# Mutating an antibody Fv against a BcepMu gp16 family protein

A phenylalanine on one of the target's helices is the most distinctive residue of this site, the only aromatic side chain in a patch of aliphatic, polar and charged ones. The target is a phage-associated protein of the BcepMu gp16 family, from Pseudomonadota.

Target sequence: MKTEKLRTREQVLSDFKRKGISLASWSKKNGFSPVTVFQVLNGTNSCSRGVGHKIAVTLRIKEGEIVE

Starting Fv: VH: QVQLQESGPGLVKPSETLSLTCTVSGGSISTSLLEWGWIRQPPGKGLEWIGSIFSSGLTYYNPSLKSRVTISVDTSKNQFSLKMNSMTAADTAVYYCARLQWVFDFESYDFLGPSIDYWGQGTLVTVSS VL: QSALTQPPSVSGAPGQRVAISCTGSSANIGAGNYVHWYQQLPRTAPKLLIYGNNNRPSGVPDRFSGSQSGTSASLVITGLQPEDEADYFCQSDDSSTRATVFGTGTKVTVL

Predicted structure:
């Protein structure tokens, strides 16, 4: 069983720059509100459950399962 | 008000290592969405980015300088530092420390940055025998 | 290296309009990376003038404005004042190298 290494919020920001993809575009592609993604990245969303948890797991800043 | 101040020697001999420290006051180096950088400017010339560091220790370097540059952060002292090995006369420049910000824009729903919102005064480093 | 290209100098009389171009590539401005502008008065540190293509920080007069299109950006100064005589640098990020890049710099002369 392989798990990817978690990223810091700073690594996520830098990776978006490397890929040339805006936060808005990434959010739309993944079905998230860009404001909620911003709140995860600036630390104001607890990411304990709900959409914040899904965003954090999708970004690989948190381990967990995504339940639809 | 956030202020940045460079400190270190103004004269370095060829082949030796430059060591500079930037002291941050009026704000915390650990504040989220901030990056801390070093930029240099040879006399009468343009600006060259040397590298930057997040408070977590994550660093990014100018590829042309990467082999001889180390940037580090000491959050307990609210400081970050530059070491540059193997100095030559071509490295004579004013060295600036800087704060880079990542601002979220609610109109574009994107991070605008990084941009440099605070610069140190700069310190001239001369490489000479 | 992967510097953004600016004209070496532009000039204008007081009250006139000047524009400074900043030409990049598909790896930086053309990749959707934002452009920032700095003003450097003689013998001083640079100061942030425009960020995120077209945003002015508090305290920057509205005669300064920025724009971006394709692989290029522009800084416009209207109502040129004697105190605007300075060096101006654009800055962006290069996605291929993960590096911050500056423009070559433009000296603005007020006639």
């Amino acid at each position: 069983m392989k798990t990817e290494k978690l990223r810091t919020r700073e690594q996520v920001l830098s990776d978006f720059k490397r890929k040339g993809i805006s936060l808005a575009s990434w959010s739309k592609k993944n079905g998230f509100s860009p404001v909620t993604v911003f709140q995860v990245l600036n630390g104001t969303n607890s990411c304990s459950r709900g959409v914040g948890h899904k965003i954090a797991v999708t970004l690989r800043i948190k381990e967990g399962e995504i339940v639809e | 008000q956030v202020q940045l101040q460079e400190s270190g020697p103004g004269l370095v001999k060829p082949s030796e290592t430059l060591s500079l420290t930037c002291t941050v006051s009026g704000g915390s180096i650990s504040t989220s969405l901030l990056e801390w950088g070093w930029i240099r400017q040879p006399p009468g010339k343009g600006l060259e980015w040397i590298g930057s560091i997040f408070s977590s220790g994550l660093t990014y370097y100018n590829p042309s300088l990467k082999s001889r540059v180390t940037i580090s952060v000491d959050t307990s002292k609210n400081q970050f530092s530059l070491k540059m090995n193997s100095m030559t006369a071509a490295d004579t420049a004013v060295y600036y420390c800087a704060r880079l910000q990542w601002v979220f824009d609610f109109e574009s729903y994107d991070f605008l940055g990084p941009s440099i919102d605070y610069w140190g005064q700069g310190t001239l480093v001369t490489v000479s025998s | 290296q992967s510097a953004l290209t600016q004209p070496p100098s532009v000039s204008g009389a007081p009250g006139q309009r000047v524009a400074i171009s900043c030409t990049g590539s598909s790896a930086n401005i053309g990749a959707g990376n934002y452009v920032h502008w700095y003003q450097q008065l003689p013998r001083t540190a640079p100061k942030l003038l425009i960020y995120g293509n077209n945003n002015r920080p508090s305290g920057v007069p509205d005669r300064f404005s920025g724009s971006q299109s394709g692989t290029s950006a522009s800084l416009v100064i209207t109502g040129l004042q004697p105190e605007d005589e300075a060096d101006y640098f654009c800055q962006s990020d290069d996605s291929s190298t993960r590096a911050t890049v500056f423009g070559t710099g433009t000296k603005v002369t007020v006639l």

Numbering runs sequentially along each chain, with binder residues marked VH or VL. The structures, and every verdict on whether a mutation strengthens, weakens or maintains binding, come from computation rather than experiment. Each candidate is built on the best design so far, the template, and compared with it.

## VH Tyr60 to Asp and VL Asp93 to Ala

These positions lie in CDR-H2 and CDR-L3. The starting Fv cannot be placed reliably on the target, so neither has known contacts. The pair is predicted to be helpful and becomes the template. VH Asp60 forms a salt bridge with target Lys17 and a hydrogen bond to Ser14, while VL Ala93 makes no consistent contact. Charge pairing is the likelier explanation, though the mutations are not tested apart.

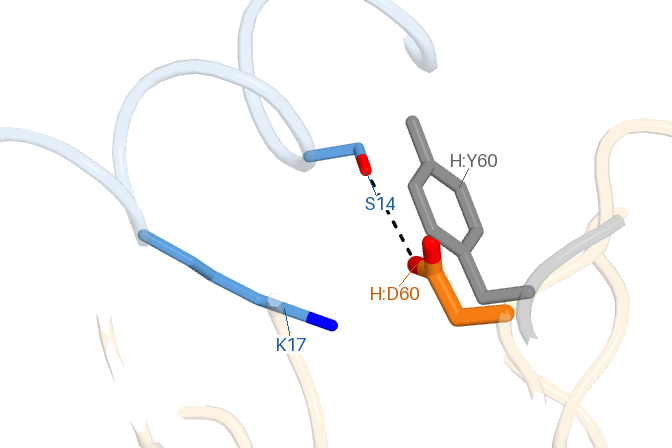
VH Tyr60 to Asp beside target Ser14 and Lys17, with the old side chain gray, the new one orange and target residues blue. Each close-up shows one of several predicted models, with close polar atoms joined by dashes; the description keeps to bonds found in a majority of the models.

## VH Glu35 to Gln and VH Asp60 to His

Both acids, the first in CDR-H1, pair with target Lys17, and VH Asp60 also bonds to target Ser14. Replacing them is predicted to be harmful, so the template stays. The candidate has no dependable pose, probably because the lysine loses both negative partners at once.

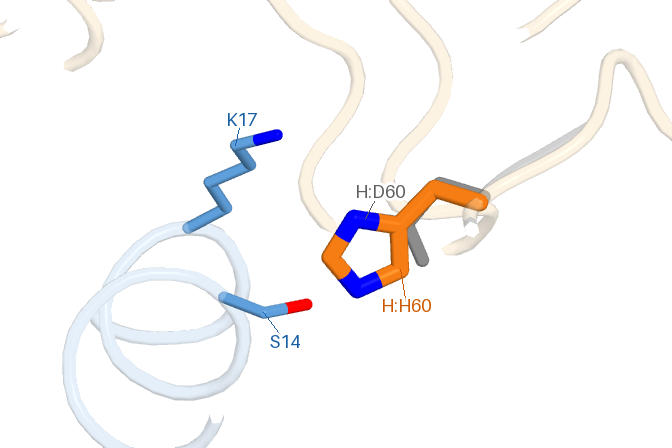
VH Asp60 to His, laid onto the earlier design's pose, near target Ser14 and Lys17.

## VH Leu33 to Val

This CDR-H1 leucine rests against target Leu13, Phe38, Leu41 and Asn42. Valine is predicted to be harmful and is dropped. The pose becomes uncertain; a shorter side chain presumably cannot reach far enough into this mostly hydrophobic patch.

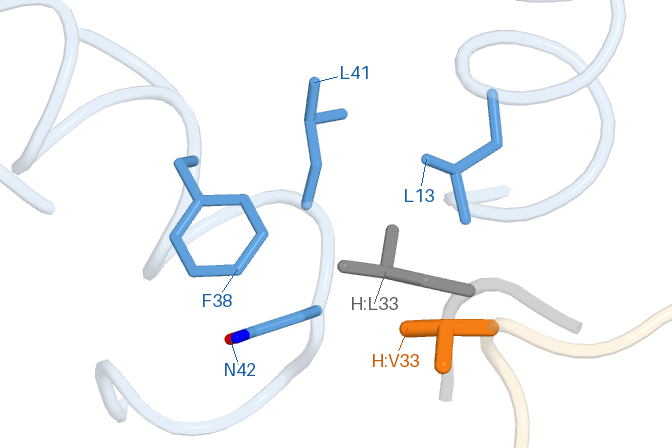
VH Leu33 to Val with target Leu13, Phe38, Leu41 and Asn42.

## VH Tyr109 to Trp

In CDR-H3, the tyrosine lies against target Pro34 and Val35. The prediction for tryptophan is harmful, and the template is unchanged. No reliable placement emerges, which may mean there is too little room for the larger ring.

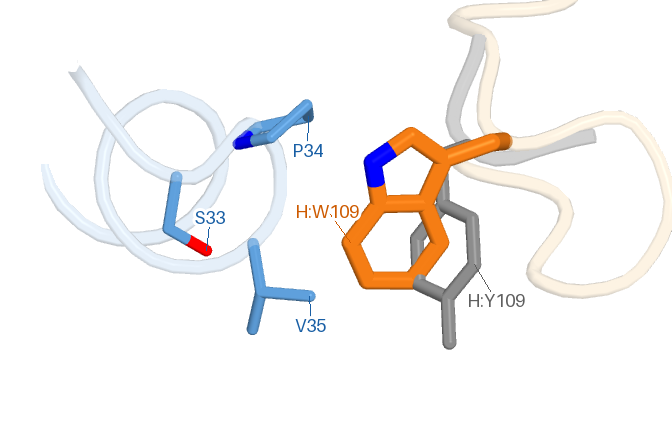
VH Tyr109 to Trp near target Ser33, Pro34 and Val35.

## VH Leu33 to Met and VH Pro114 to Leu

VH Leu33 covers the patch around target Phe38, and VH Pro114 in CDR-H3 contacts target Lys17. Together the mutations are predicted to be helpful, and both carry forward. The methionine keeps target Leu13, Leu41 and Asn42, though not Phe38 in this model, and the new leucine only grazes Lys17. VL Arg98 gains a salt bridge to target Asp15 and a hydrogen bond to the Ser14 backbone. Methionine's flexible reach may suit the patch, but the credit cannot be divided.

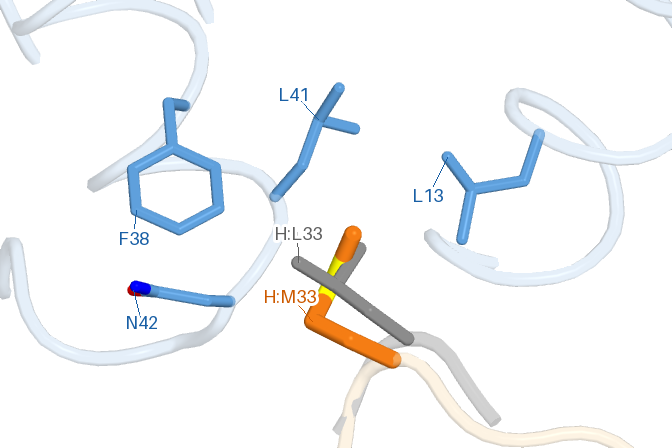
VH Leu33 to Met with target Leu13, Phe38, Leu41 and Asn42.

## VH Ser56 to Gly

This CDR-H2 serine hydrogen-bonds to target Glu10. Glycine is predicted to be helpful and enters the template. It bonds to Glu10 through its backbone, while VL Arg98 loses its new links to target Ser14 and Asp15. Glycine's conformational freedom may let the loop settle more comfortably against the glutamate.

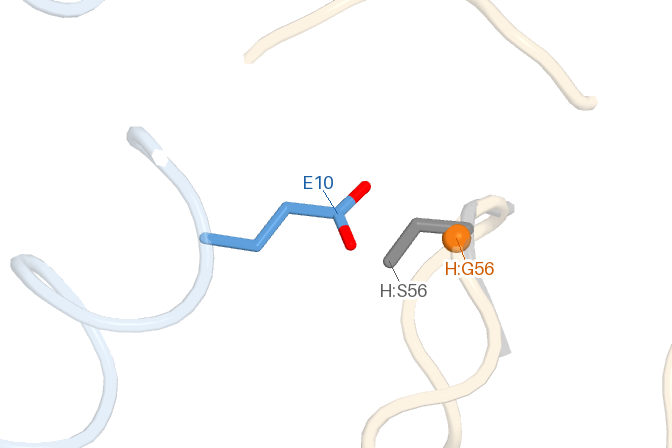
VH Ser56 to Gly beside target Glu10.

## VH Asp60 to Gln and VH Phe104 to Arg

VH Asp60 pairs with target Lys17, and VH Phe104 in CDR-H3 covers target Pro34, Val35 and Phe38. This candidate is predicted to be very harmful and is set aside. The glutamine merely brushes target Ser14 and Arg18, and the arginine retains only Phe38. VH Trp102 leaves target Leu13, VH Phe106 leaves Val35, and new polar links form to Lys17 and Arg18. The interface seems to shift, plausibly because a salt bridge disappears just as a charge lands on a nonpolar surface.

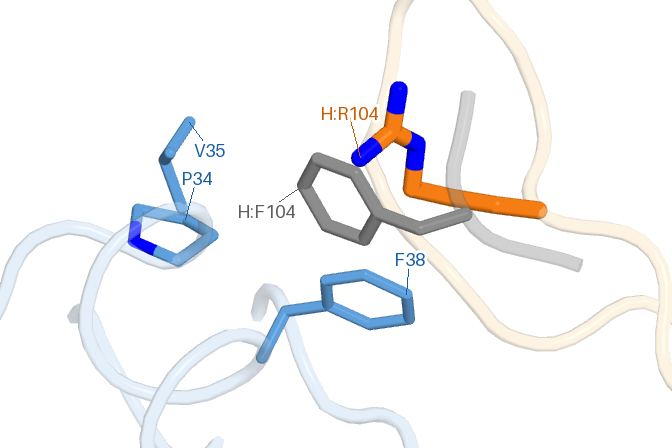
VH Phe104 to Arg with target Pro34, Val35 and Phe38.

## VH Leu58 to Asp and VH Phe111 to Trp

The CDR-H2 leucine leans on target Glu10 and Gln11, and the CDR-H3 phenylalanine sits among target Leu23, Phe38 and Leu41. The predicted effect is severely harmful, and neither mutation is kept. The Fv no longer docks convincingly. Aspartate could repel Glu10, tryptophan could overfill the hydrophobic pocket, or both.

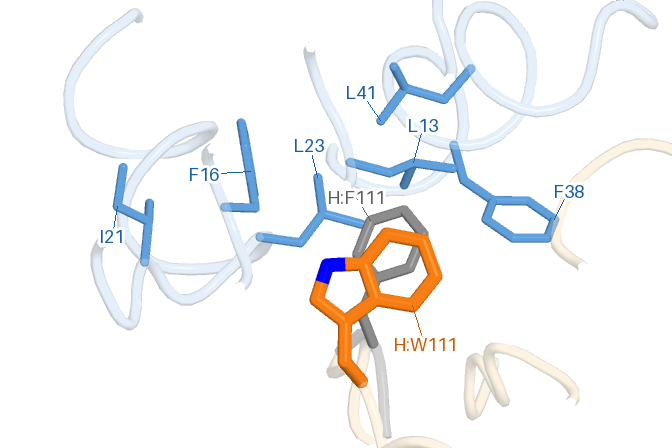
VH Phe111 to Trp among target Leu13, Phe16, Ile21, Leu23, Phe38 and Leu41.

## VH Met33 to Phe and VH Asp60 to Tyr

In the template, the methionine touches target Leu13, Phe38, Leu41 and Asn42, and the aspartate pairs with Lys17. The two aromatics are predicted to be strongly harmful, so the template holds. VH Phe33 reaches the same residues, but VH Tyr60 trades the salt bridge for contacts with target Ser14 and Arg18, and VH Phe104 comes off target Pro34 and Val35. The lost charge or the added bulk could be responsible.

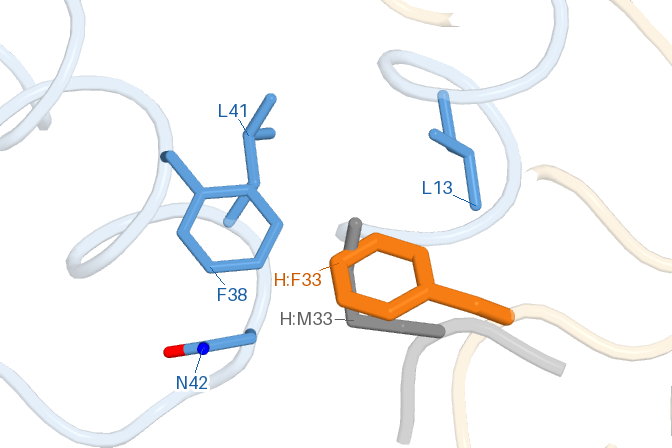
VH Met33 to Phe with target Leu13, Phe38, Leu41 and Asn42.

## VH Leu58 to Ile

The leucine lies along target Glu10 and Gln11. Its isomer is predicted to be helpful and is adopted. Isoleucine touches the same residues, while over in CDR-H3, VH Asp110 gains a hydrogen bond to target Ser22. A subtle reseating of the Fv is possible, but the local contacts do not explain the gain.

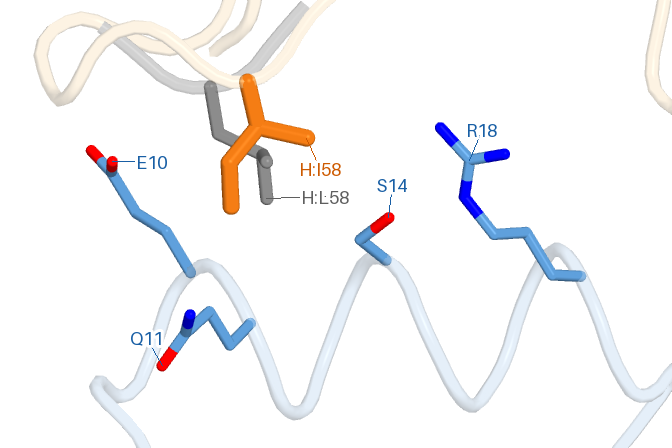
VH Leu58 to Ile near target Glu10, Gln11, Ser14 and Arg18.

## VH Gly57 to Pro and VL Arg98 to Gln

The CDR-H2 glycine just skims target Glu10, and the CDR-L3 arginine lies against target Arg18. Prediction marks the pair as very harmful, and it is discarded. The glutamine still touches Arg18, but the proline has no stable contact. VH Ser55 and VH Gly56 lose their hydrogen bonds to target Glu10, and VH Ser32 leaves target Asn42, although VH Phe106 gains target Phe38. Proline distorting the loop is the likeliest reading.

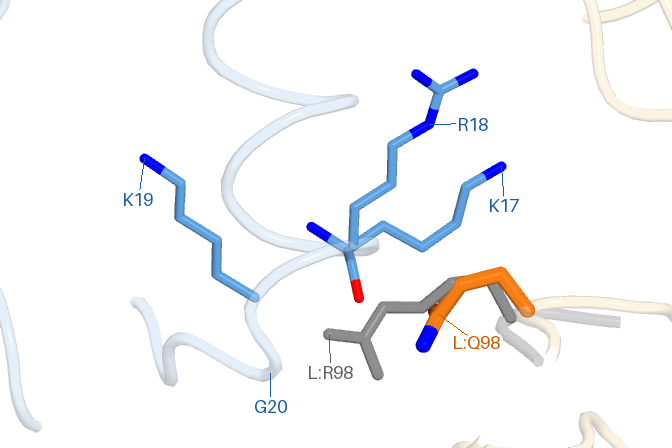
VL Arg98 to Gln near target Lys17, Arg18, Lys19 and Gly20.

## VH Tyr109 to Gly and VL Arg98 to Val

The tyrosine contacts target Pro34 and Val35, and the arginine contacts target Arg18. This combination is predicted to be helpful and becomes the template. VH Gly109 makes a main-chain hydrogen bond with the backbone of target Ala24, and VL Val98 nestles against target Lys17 and Arg18. Losing the ring may let CDR-H3 approach more closely, consistent with the tryptophan result, while valine removes a positive charge beside two others. Either could account for the improvement.

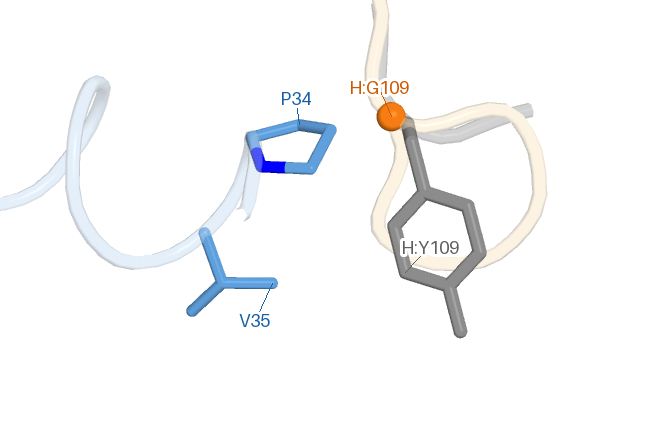
VH Tyr109 to Gly near target Pro34 and Val35.

## VH Phe54 to Tyr and VH Phe104 to Trp

VH Phe54 in CDR-H2 lies across target Glu10, Leu13 and Ser14, while VH Phe104 now spans target Leu23, Pro34, Val35 and Phe38. Enlarging both is predicted to be severely harmful, and the phenylalanines stay. With no trustworthy pose to inspect, I suspect that at least one site cannot accept extra bulk or polarity.

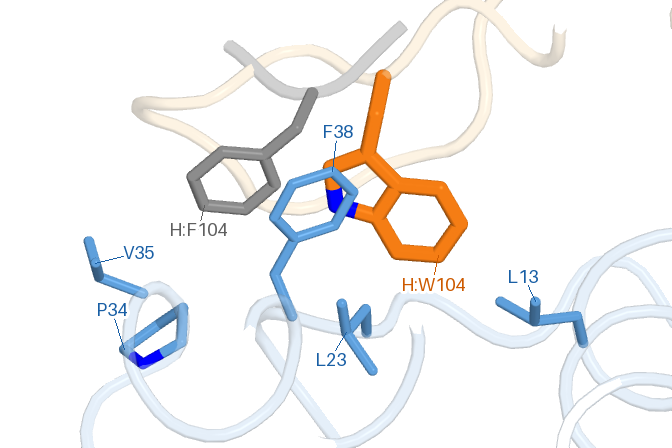
VH Phe104 to Trp with target Leu13, Leu23, Pro34, Val35 and Phe38.

## VH Ser52 to Lys

This CDR-H2 serine makes only glancing contact with target Lys17. Lysine here is predicted to be very harmful and is not retained. The pose is no longer well defined, probably because a long, positive side chain crowds and repels Lys17 where the binder's acids engage it.

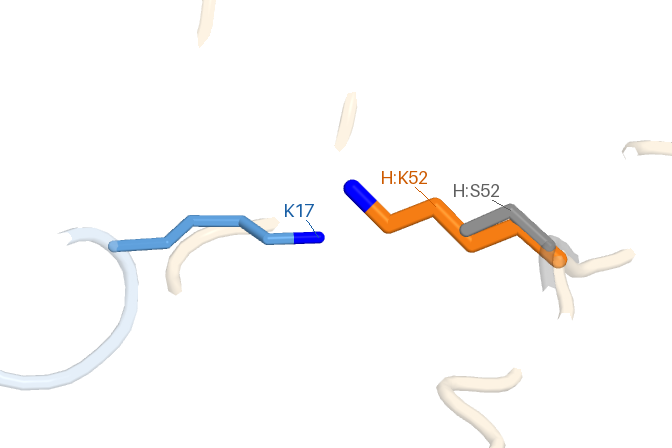
VH Ser52 to Lys, laid onto the earlier design's pose, beside target Lys17.

## VH Phe54 to Lys and VH Asp60 to Glu

The phenylalanine covers target Glu10, Leu13 and Ser14, and the aspartate now bridges target Lys17 and Arg18. A strongly harmful effect is predicted, leaving the template as it is. The candidate finds no convincing position. Since glutamate preserves the charge, the lost ring against Leu13 is the more obvious suspect, though the longer acid may also fit poorly.

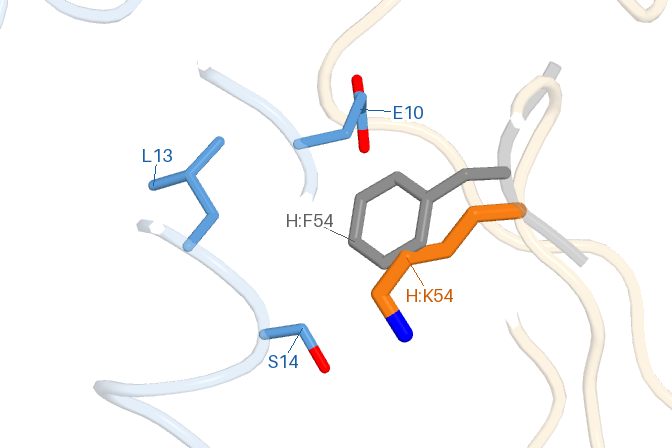
VH Phe54 to Lys with target Glu10, Leu13 and Ser14.

## VH Thr59 to Ser

This CDR-H2 threonine hydrogen-bonds to target Arg18 through its backbone. Serine is predicted to be harmless but offers no clear gain, so threonine remains. The bond persists, as one would expect of a contact that does not use the side chain.

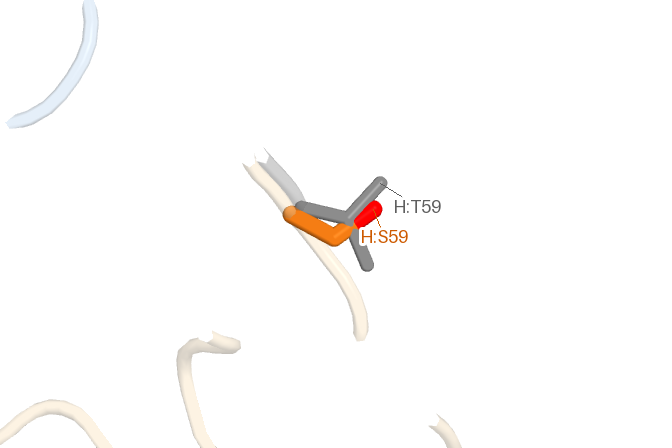
VH Thr59 to Ser, with no target residue close enough to be drawn.

## VH Glu35 to Trp and VH Asp110 to Ile

VH Glu35 pairs with target Lys17. VH Asp110 hydrogen-bonds to target Ser22 and the Leu23 backbone, and touches Ala24. The hydrophobic replacements are predicted to be very harmful and are rejected. No dependable pose remains, presumably because neither new side chain can reproduce those polar interactions.

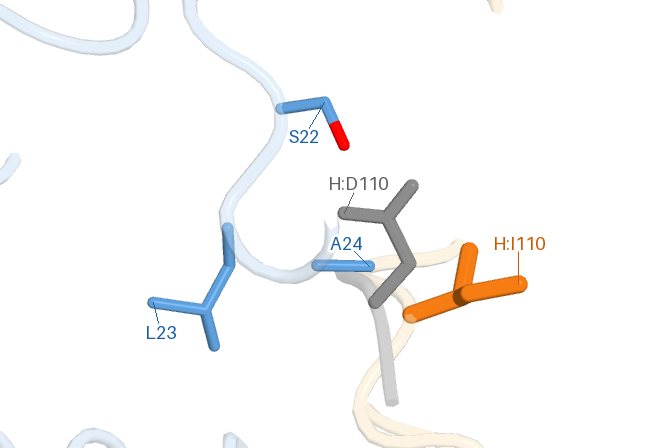
VH Asp110 to Ile, laid onto the earlier design's pose, near target Ser22, Leu23 and Ala24.

## The resulting Fv

The best design is the candidate that introduced VH Gly109 and VL Val98. It also carries VH Met33, Gly56, Ile58, Asp60 and Leu114, and VL Ala93. It is predicted to bind far better than the start, with a confidently modelled interface.

Final sequence: VH: QVQLQESGPGLVKPSETLSLTCTVSGGSISTSMLEWGWIRQPPGKGLEWIGSIFSGGITDYNPSLKSRVTISVDTSKNQFSLKMNSMTAADTAVYYCARLQWVFDFESGDFLGLSIDYWGQGTLVTVSS VL: QSALTQPPSVSGAPGQRVAISCTGSSANIGAGNYVHWYQQLPRTAPKLLIYGNNNRPSGVPDRFSGSQSGTSASLVITGLQPEDEADYFCQSADSSTVATVFGTGTKVTVL

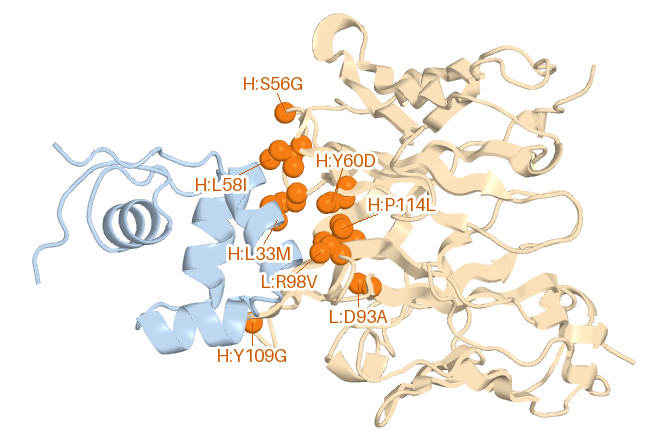
The final complex, target pale blue and binder pale orange, with side chains that differ from the start as orange spheres.

## What this target wants from a binder

The predictions favor hydrophobic cover for target Leu13, Leu23, Pro34, Val35, Phe38 and Leu41, supplied by VH Met33, Phe54, Trp102, Phe104, Phe106 and Phe111. Fit appears to matter: valine at VH 33 does worse, as do candidates that enlarge or charge the phenylalanines, although those always carry a second mutation.

At target Lys17 and Arg18 they favor acids, VH Glu35 and Asp60, with a small residue at VH 52 and uncharged valine at VL 98. Lysine at VH 52 is one to avoid, and every candidate that replaces either acid fares worse.

At the edges, the models favor backbone and short polar contacts. VH Ser55 and Gly56 bond to target Glu10, with Ile58 alongside, while VH Gly109 and Asp110 hold target Ser22 to Ala24. Tryptophan at VH 109 is disfavored and, on the evidence of paired mutations, proline at VH 57, an acid at VH 58 and a hydrophobic residue at VH 110 are best avoided too.